# Substitutions in a nanobody designed against flagellar protein FliT

Target, FliT from Paraburkholderia: MNKPDLLRRVLDLTLQMEHAAQMDDWQSAARLTRERNPLLMSLGRPKSPEALAAIERIRNVTVAVNQRAETACSELSAEYRAAMSKTSGVAAYQRGAGF

Starting binder, a 123-residue nanobody (VHH): EVQLLESGGGEVQPGGSLRLSCAASGFTFEDSVMSWYRQAPGKQREWVSVIFFSGGTNYAESVKGRFTISRDNAKNTLYLQMSSLRAEDTAVYYCAKIRMSSWTLGALGEYYWGQGTLVTVKP

This is the structural model for those sequences.
């Protein structure tokens, strides 16, 4: 998968995570997160304004999902929060890519 | 400039089928998550189905197995194939482009809705 297709896939998975969270389906959100995060970590540095904008969108949506998880029933959302640790999330990607 | 135009509604007998269409313009359709919602008289608008640009789909429990969402990116068109229709499916059906959540990127969380198309399932 080339990098534009990879970025598009990461954004799609992130939006699927948001949908799952809106439906309080934290098992699906966690599964999607486990699929998404390795792909996110493989993206490397964005090389265009369009790629940077997509990554900002990924970050902002992820923050919103995390905030909703914090207020959700702890039993159902705990799997999601474990999958979205600080060392494997968007913050970890940005530290590794240097931006 | 986002425009969504639903069509294909009408009257149908219980157990019948209809196919709704939503013509989309003003955005890159193949990069958008698209949904169907419906609103019955006197009720709140409710989610029916979603399709992601990877092709993934999900459905409200009340329509699962009876409705199929699909998209044709070459025609910028979203579809909802409805079968085994019931009286409780009577509603105005809306095409929707999923809005951004609230943040400071200049676009506030906007819903983009079509005008709706009426589906009536006659007893």
């Amino acid at each position: 998968m080339n990098k534009p297709d990879l970025l598009r896939r990461v954004l799609d998975l992130t939006l699927q995570m948001e949908h799952a969270a809106q439906m309080d389906d934290w098992q699906s959100a966690a599964r999607l997160t486990r699929e998404r995060n390795p792909l996110l970590m493989s993206l490397g540095r964005p090389k265009s304004p369009e790629a940077l904008a997509a990554i900002e969108r990924i970050r902002n949506v992820t923050v919103a999902v995390n905030q909703r998880a914090e207020t959700a029933c702890s039993e159902l959302s705990a799997e999601y929060r474990a999958a979205m640790s600080k060392t494997s999330g968007v913050a970890a990607y940005q530290r590794g890519a240097g931006f | 400039e986002v425009q969504l135009l639903e069509s294909g509604g009408g009257e149908v007998q219980p157990g019948g089928s209809l196919r709704l269409s939503c013509a989309a313009s003003g955005f890159t359709f193949e990069d958008s998550v698209m949904s169907w919602y419906r609103q019955a008289p006197g009720k709140q608008r409710e989610w029916v189905s979603v399709i992601f640009f990877s092709g993934g789909t999900n459905y409200a429990e009340s329509v699962k197995g009876r409705f199929t969402i699909s998209r044709d990116n070459a025609k910028n068109t979203l579809y909802l194939q409805m079968s085994s229709l019931r009286a409780e499916d009577t509603a105005v059906y809306y095409c929707a482009k999923i809005r951004m959540s609230s943040w400071t990127l200049g676009a506030l969380g906007e819903y983009y809705w079509g005008q709706g198309t009426l589906v009536t399932v006659k007893p």

The site lay on a helical surface of FliT. In the binder's CDR1, the E30 backbone and the D31 side chain engaged target R8, while V33 rested against target L15. From CDR2, V50, F52, F53 and S54 covered target R8, L11, D12, L15, Q16 and H19. Framework residue W47 met target H19 and M23, and W103 in CDR3 reached target N60.

All structures and outcomes described here were computed, not measured. Residues are numbered sequentially along each chain, without an antibody numbering scheme. Each variant was made from and compared with the template, the best design up to that point, and all substitutions were in the binder.

(1) F52S with N58T, both in CDR2, decreased predicted affinity. F52 had lain against target L15, Q16 and H19, whereas N58 had only grazed H19. The variant could not be placed reliably on the target. Loss of the aromatic ring was the likelier cause, although the two substitutions were not separated. The starting design remained the template.

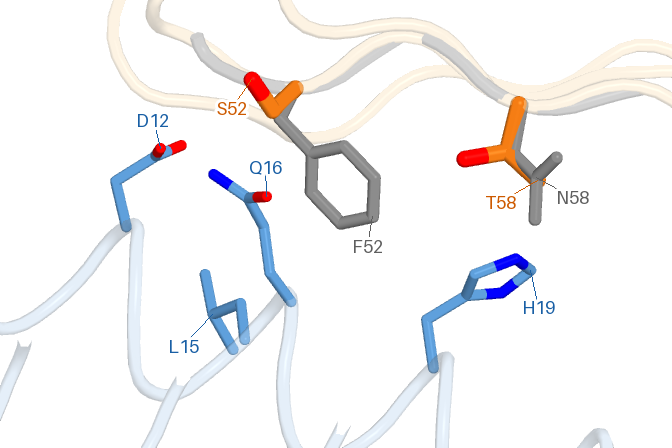
F52S and N58T overlaid on the template's pose near target D12, L15, Q16 and H19, with old side chains gray, new ones orange and target residues blue. Dashes in these pictures mark polar contacts in a single prediction; the text counts only contacts that most of the models share.

(2) M100D in CDR3 increased predicted affinity. The methionine had made marginal contact with target R57, and the aspartate formed a salt bridge to it. Pairing a carboxylate with this arginine plausibly explained the gain, though the binder also shifted on the target. The variant became the template.

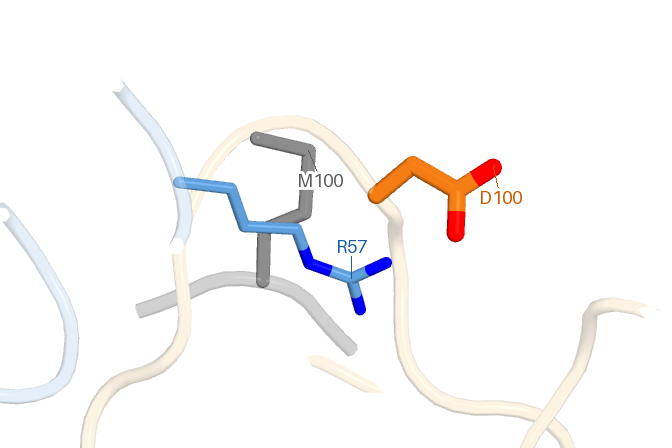
M100D and target R57, with the previous binder overlaid on the new pose.

(3) Combining F52S with D100E caused a large decrease in predicted affinity, and neither was kept. The pair removed the ring over target L15, Q16 and H19 and lengthened the acidic side chain paired with target R57. No dependable model of the complex emerged. Because glutamate preserved the charge, F52S was the stronger suspect.

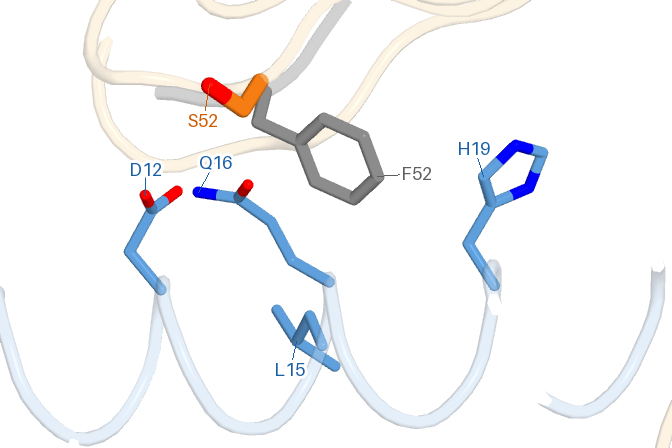
F52S overlaid on the template's pose, with target D12, L15, Q16 and H19.

(4) With D31Y in CDR1, predicted affinity decreased. The tyrosine lay against target R8, but the salt bridge that aspartate had made to that residue was gone. Contact with a neutral ring apparently did not compensate for the lost charge pair, and D31 was retained.

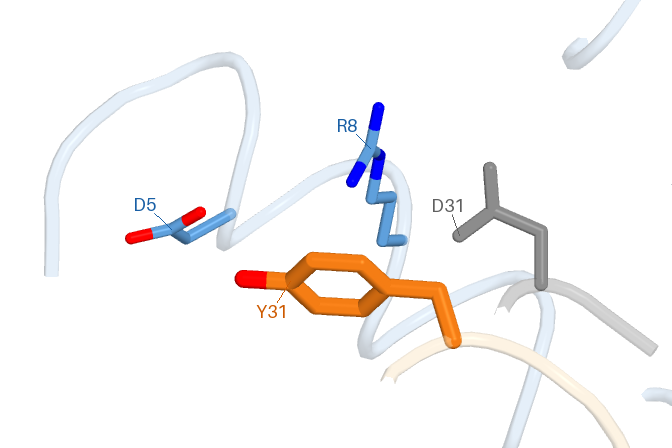
D31Y beside target D5 and R8.

(5) F53M in CDR2 and T104L in CDR3 together increased predicted affinity. M53 kept the backbone hydrogen bond to target D12 and the contacts with L11 and D12, but lacked those that phenylalanine had made with R8 and L15. Where T104 had only brushed target E18, L104 made a backbone hydrogen bond to it and fitted against E18, A64, V65 and R68. Binder W103 lost a contact with target V61. The added leucine packing was a plausible source of the gain, but neither substitution was tested alone. Both were carried forward.

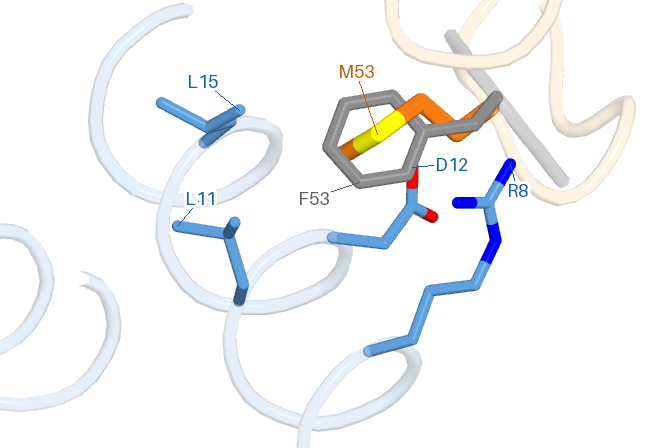
F53M with target R8, L11, D12 and L15.

(6) The CDR2 pair S54Y and G56N increased predicted affinity. S54 had hydrogen-bonded to target D12. The larger tyrosine instead spread across target R8, R9 and D12 and formed hydrogen bonds to R8 and the D5 backbone. G56 had made no persistent contact, whereas N56 lay against target Q16 and hydrogen-bonded to it. Either larger side chain could have helped by reaching more of the helix, and both entered the template.

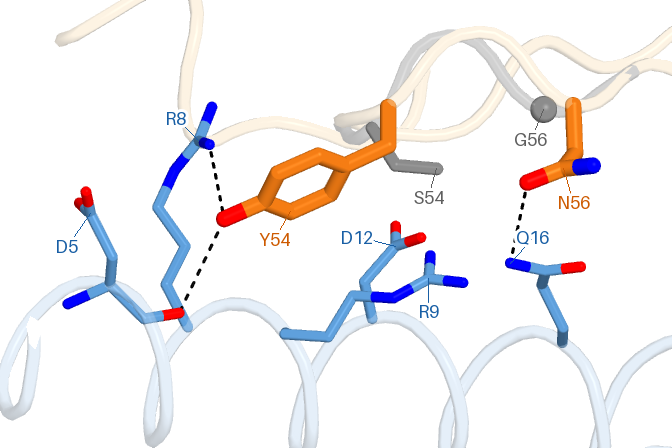
S54Y and G56N with target D5, R8, R9, D12 and Q16.

(7) For M53E with Y54D, predicted affinity decreased sharply. In the template, these two residues had together covered target R8, R9, L11 and D12, but the variant's position was too uncertain to assign contacts. Two carboxylates near target D12 may have been repelled, despite the nearby arginines, and they offered less nonpolar surface. The template was unchanged.

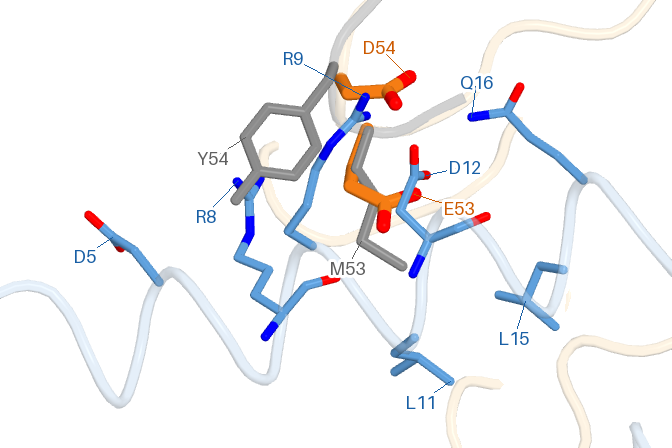
M53E and Y54D overlaid on the template's pose, with target residues including R8, R9, L11 and D12.

(8) F52K with M53L greatly decreased predicted affinity and was not adopted. No reliable binding arrangement was found. Leucine preserved the hydrophobic character of M53 beside target R8, L11 and D12, whereas lysine put a flexible, charged chain where the ring had met target L15, Q16 and H19. The lysine was chemically the more drastic change, though its share of the loss was not isolated.

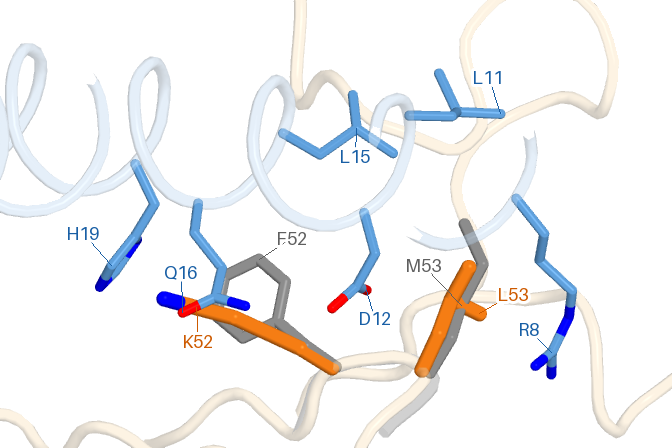
F52K and M53L overlaid on the template's pose, with target R8, L11, D12, L15, Q16 and H19.

(9) Y54F with W103L increased predicted affinity. Lacking the hydroxyl, F54 gave up the hydrogen bonds to target D5 and R8, but it still covered R8, R9 and D12 and made a backbone hydrogen bond to D12. In CDR3, W103 had only skimmed target E18 and V61, while the smaller L103 settled against both and against A64. Binder L104 gained contact with target H19 and a backbone hydrogen bond to Q22, and its contact with target A64 passed to binder L105. This suggested a better-seated CDR3, although the gain belonged to the pair. Both substitutions were kept.

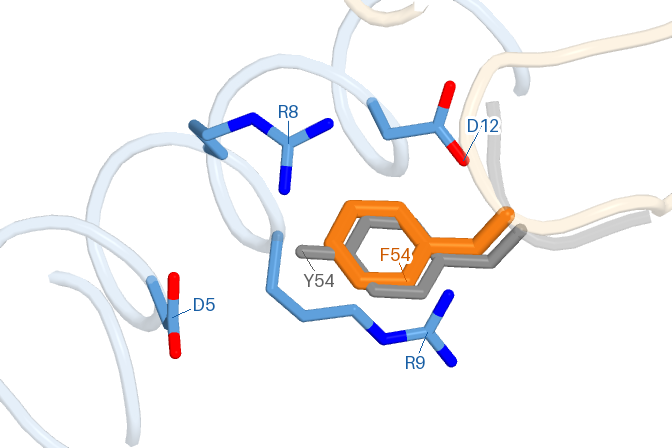
Y54F with target D5, R8, R9 and D12.

(10) A large decrease in predicted affinity followed F54N with L105I. N54 kept the backbone hydrogen bond to target D12 and added a hydrogen bond to Q16, but lost the packing against R8, R9 and D12. In CDR3, I105 maintained the interactions with target E18, Q22 and R68 but no longer reached A21 or A64, perhaps because isoleucine branches closer to the backbone. Reduced packing at either position could have been responsible, and the variant was set aside.

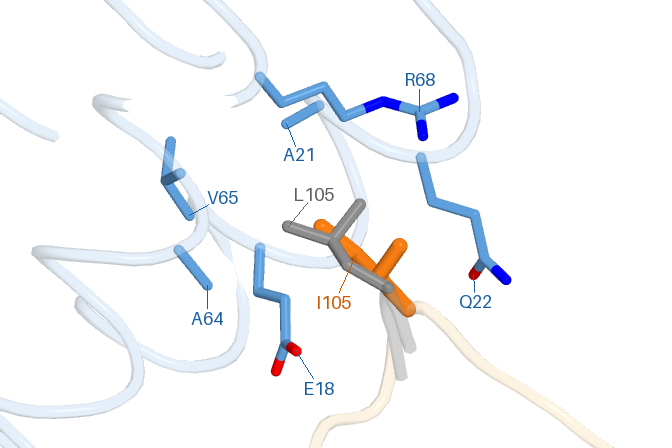
L105I with target E18, A21, Q22, A64, V65 and R68.

(11) F52N alone strongly decreased predicted affinity. Without the ring against target L15, Q16 and H19, the binder had no well-defined placement. A small polar amide presumably could not replace the broad hydrophobic face of phenylalanine, which stayed in the template.

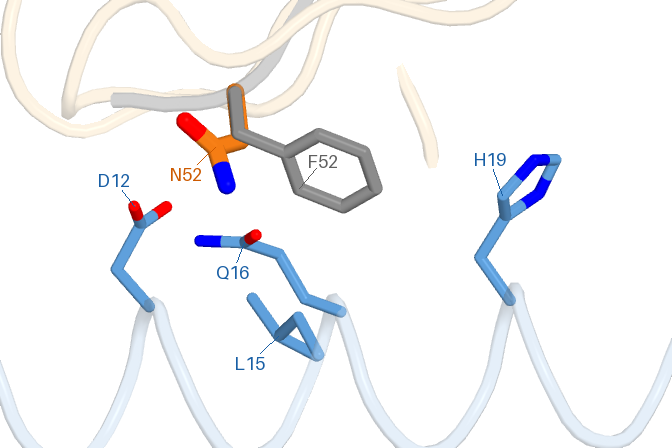
F52N overlaid on the template's pose, with target D12, L15, Q16 and H19.

(12) F54M with R99P left predicted affinity about the same. Methionine reproduced the phenylalanine's contacts with target R8, R9 and D12, including the backbone hydrogen bond. In CDR3, proline, like arginine before it, made only glancing contact with target R57. Unless opposing effects cancelled, position 54 appeared to need nonpolar bulk more than aromaticity. The template was retained.

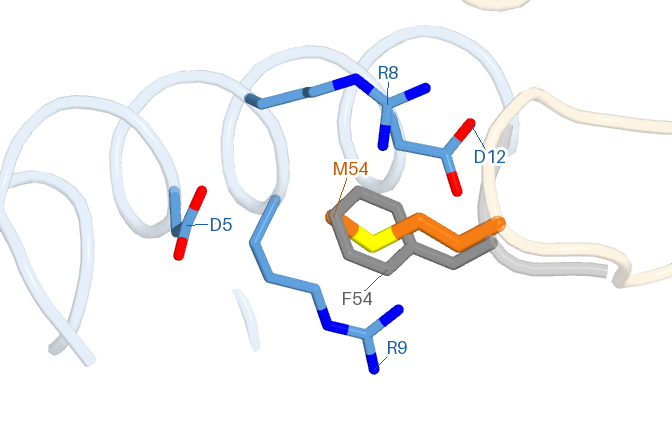
F54M with target D5, R8, R9 and D12.

(13) With F52R, predicted affinity decreased steeply, and the substitution was discarded. The complex could not be modelled with confidence. Arginine is large and has a planar end group, so size alone seemed insufficient here. Its charge and flexibility probably suited the surface around target L15 and H19 poorly.

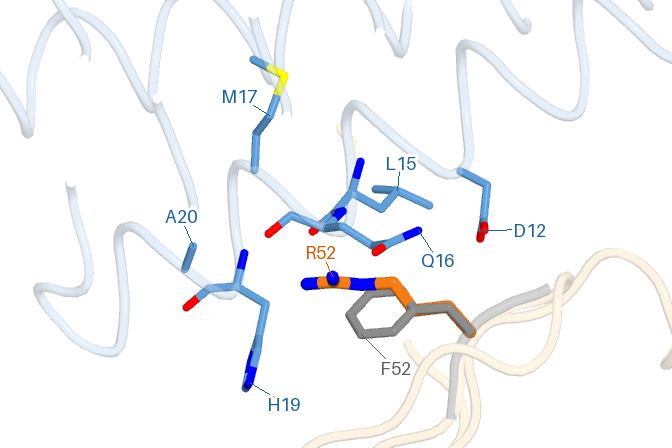
F52R overlaid on the template's pose, with target D12, L15, Q16, M17, H19 and A20.

(14) F52V with F54H produced a large decrease in predicted affinity, and neither was carried forward. The variant had no trustworthy orientation on the target. Valine was hydrophobic but probably too short to span target L15, Q16 and H19, and histidine presented a smaller, more polar ring to target R8, R9 and D12. Their effects could not be separated.

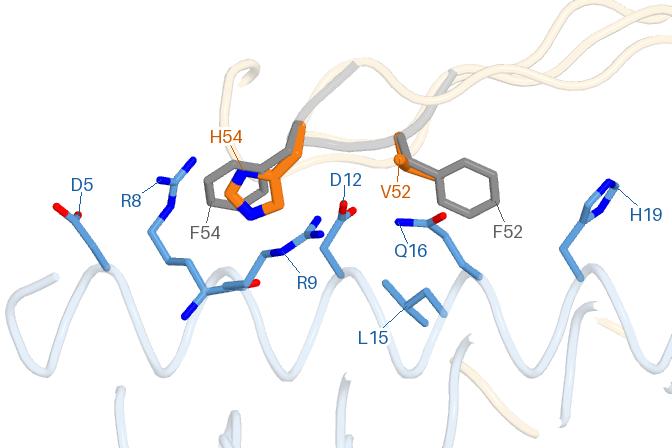
F52V and F54H overlaid on the template's pose, with target D5, R8, R9, D12, L15, Q16 and H19.

(15) F52T with M53Y greatly decreased predicted affinity. M53 had contacted target D12, and F52 had covered target L15, Q16 and H19, but contacts for their replacements could not be established. Given the other results at position 52, removing its ring may have been enough, so tolerance for tyrosine at 53 remained unknown. The template stood.

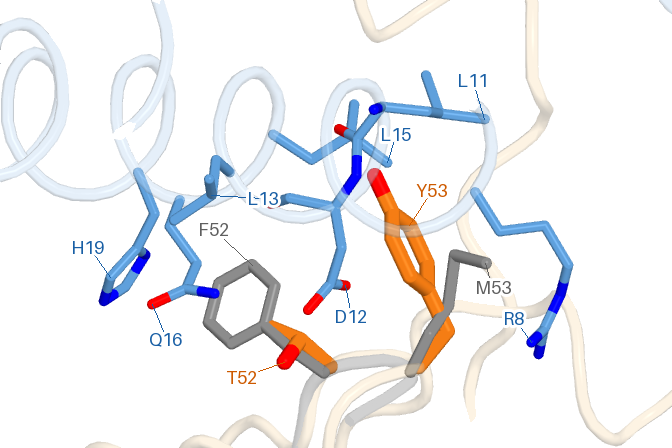
F52T and M53Y overlaid on the template's pose, with target residues including L11, D12, L15, Q16 and H19.

(16) E30D in CDR1 made no appreciable difference to predicted affinity. Both residues hydrogen-bonded to target R8 through the backbone, which probably explained why shortening the side chain mattered little. E30 was kept.

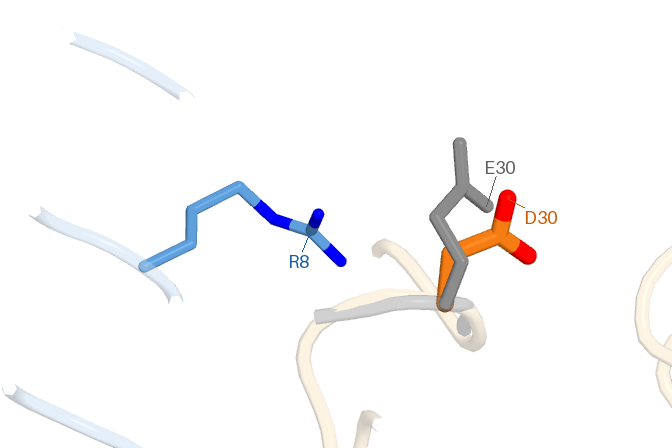
E30D beside target R8.

The best design overall was variant 9, which differed from the start by F53M, S54F, G56N, M100D, W103L and T104L. Its predicted affinity was far higher than that of the starting design, and its interface was modelled with confidence.

Final sequence: EVQLLESGGGEVQPGGSLRLSCAASGFTFEDSVMSWYRQAPGKQREWVSVIFMFGNTNYAESVKGRFTISRDNAKNTLYLQMSSLRAEDTAVYYCAKIRDSSLLLGALGEYYWGQGTLVTVKP

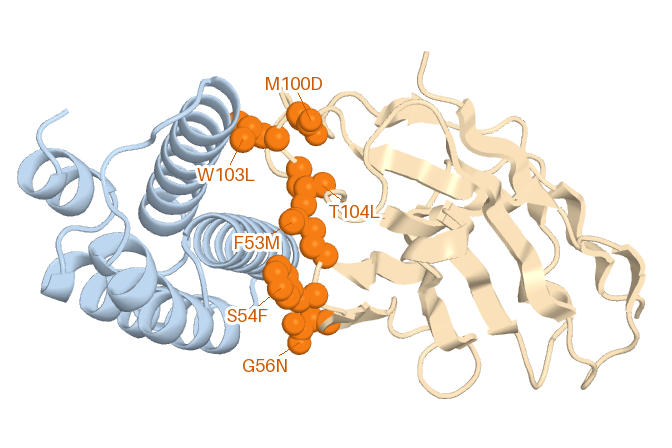
The whole final complex, with the target pale blue, the binder pale orange and the side chains that differ from the start as orange spheres.

Taken together, the predictions most consistently favored phenylalanine at binder position 52, against target L15, Q16 and H19. Every variant that replaced it fared worse, although no other aromatic residue was tried. Around it, binder V33, W47, V50 and N58 extended the contact along the same helix. At position 54 the predictions favored a bulky nonpolar side chain, phenylalanine or methionine, across target R8, R9 and D12. Binder M53 beside target D12 and binder N56 beside target Q16 were supported only as members of pairs.

The predictions also favored aspartates at binder positions 31 and 100, opposite target R8 and R57. In CDR3 they favored leucines at 103 to 105, which together lay against target E18, H19, A21, Q22, V61, A64 and R68, though none was tested singly. Positions 30 and 99 appeared to tolerate the one alternative tried at each. On this computed evidence, the changes to avoid were small, polar or charged residues at 52, an acidic pair at 53 and 54, loss of the salt bridge at 31, and combined loss of packing at 54 and 105.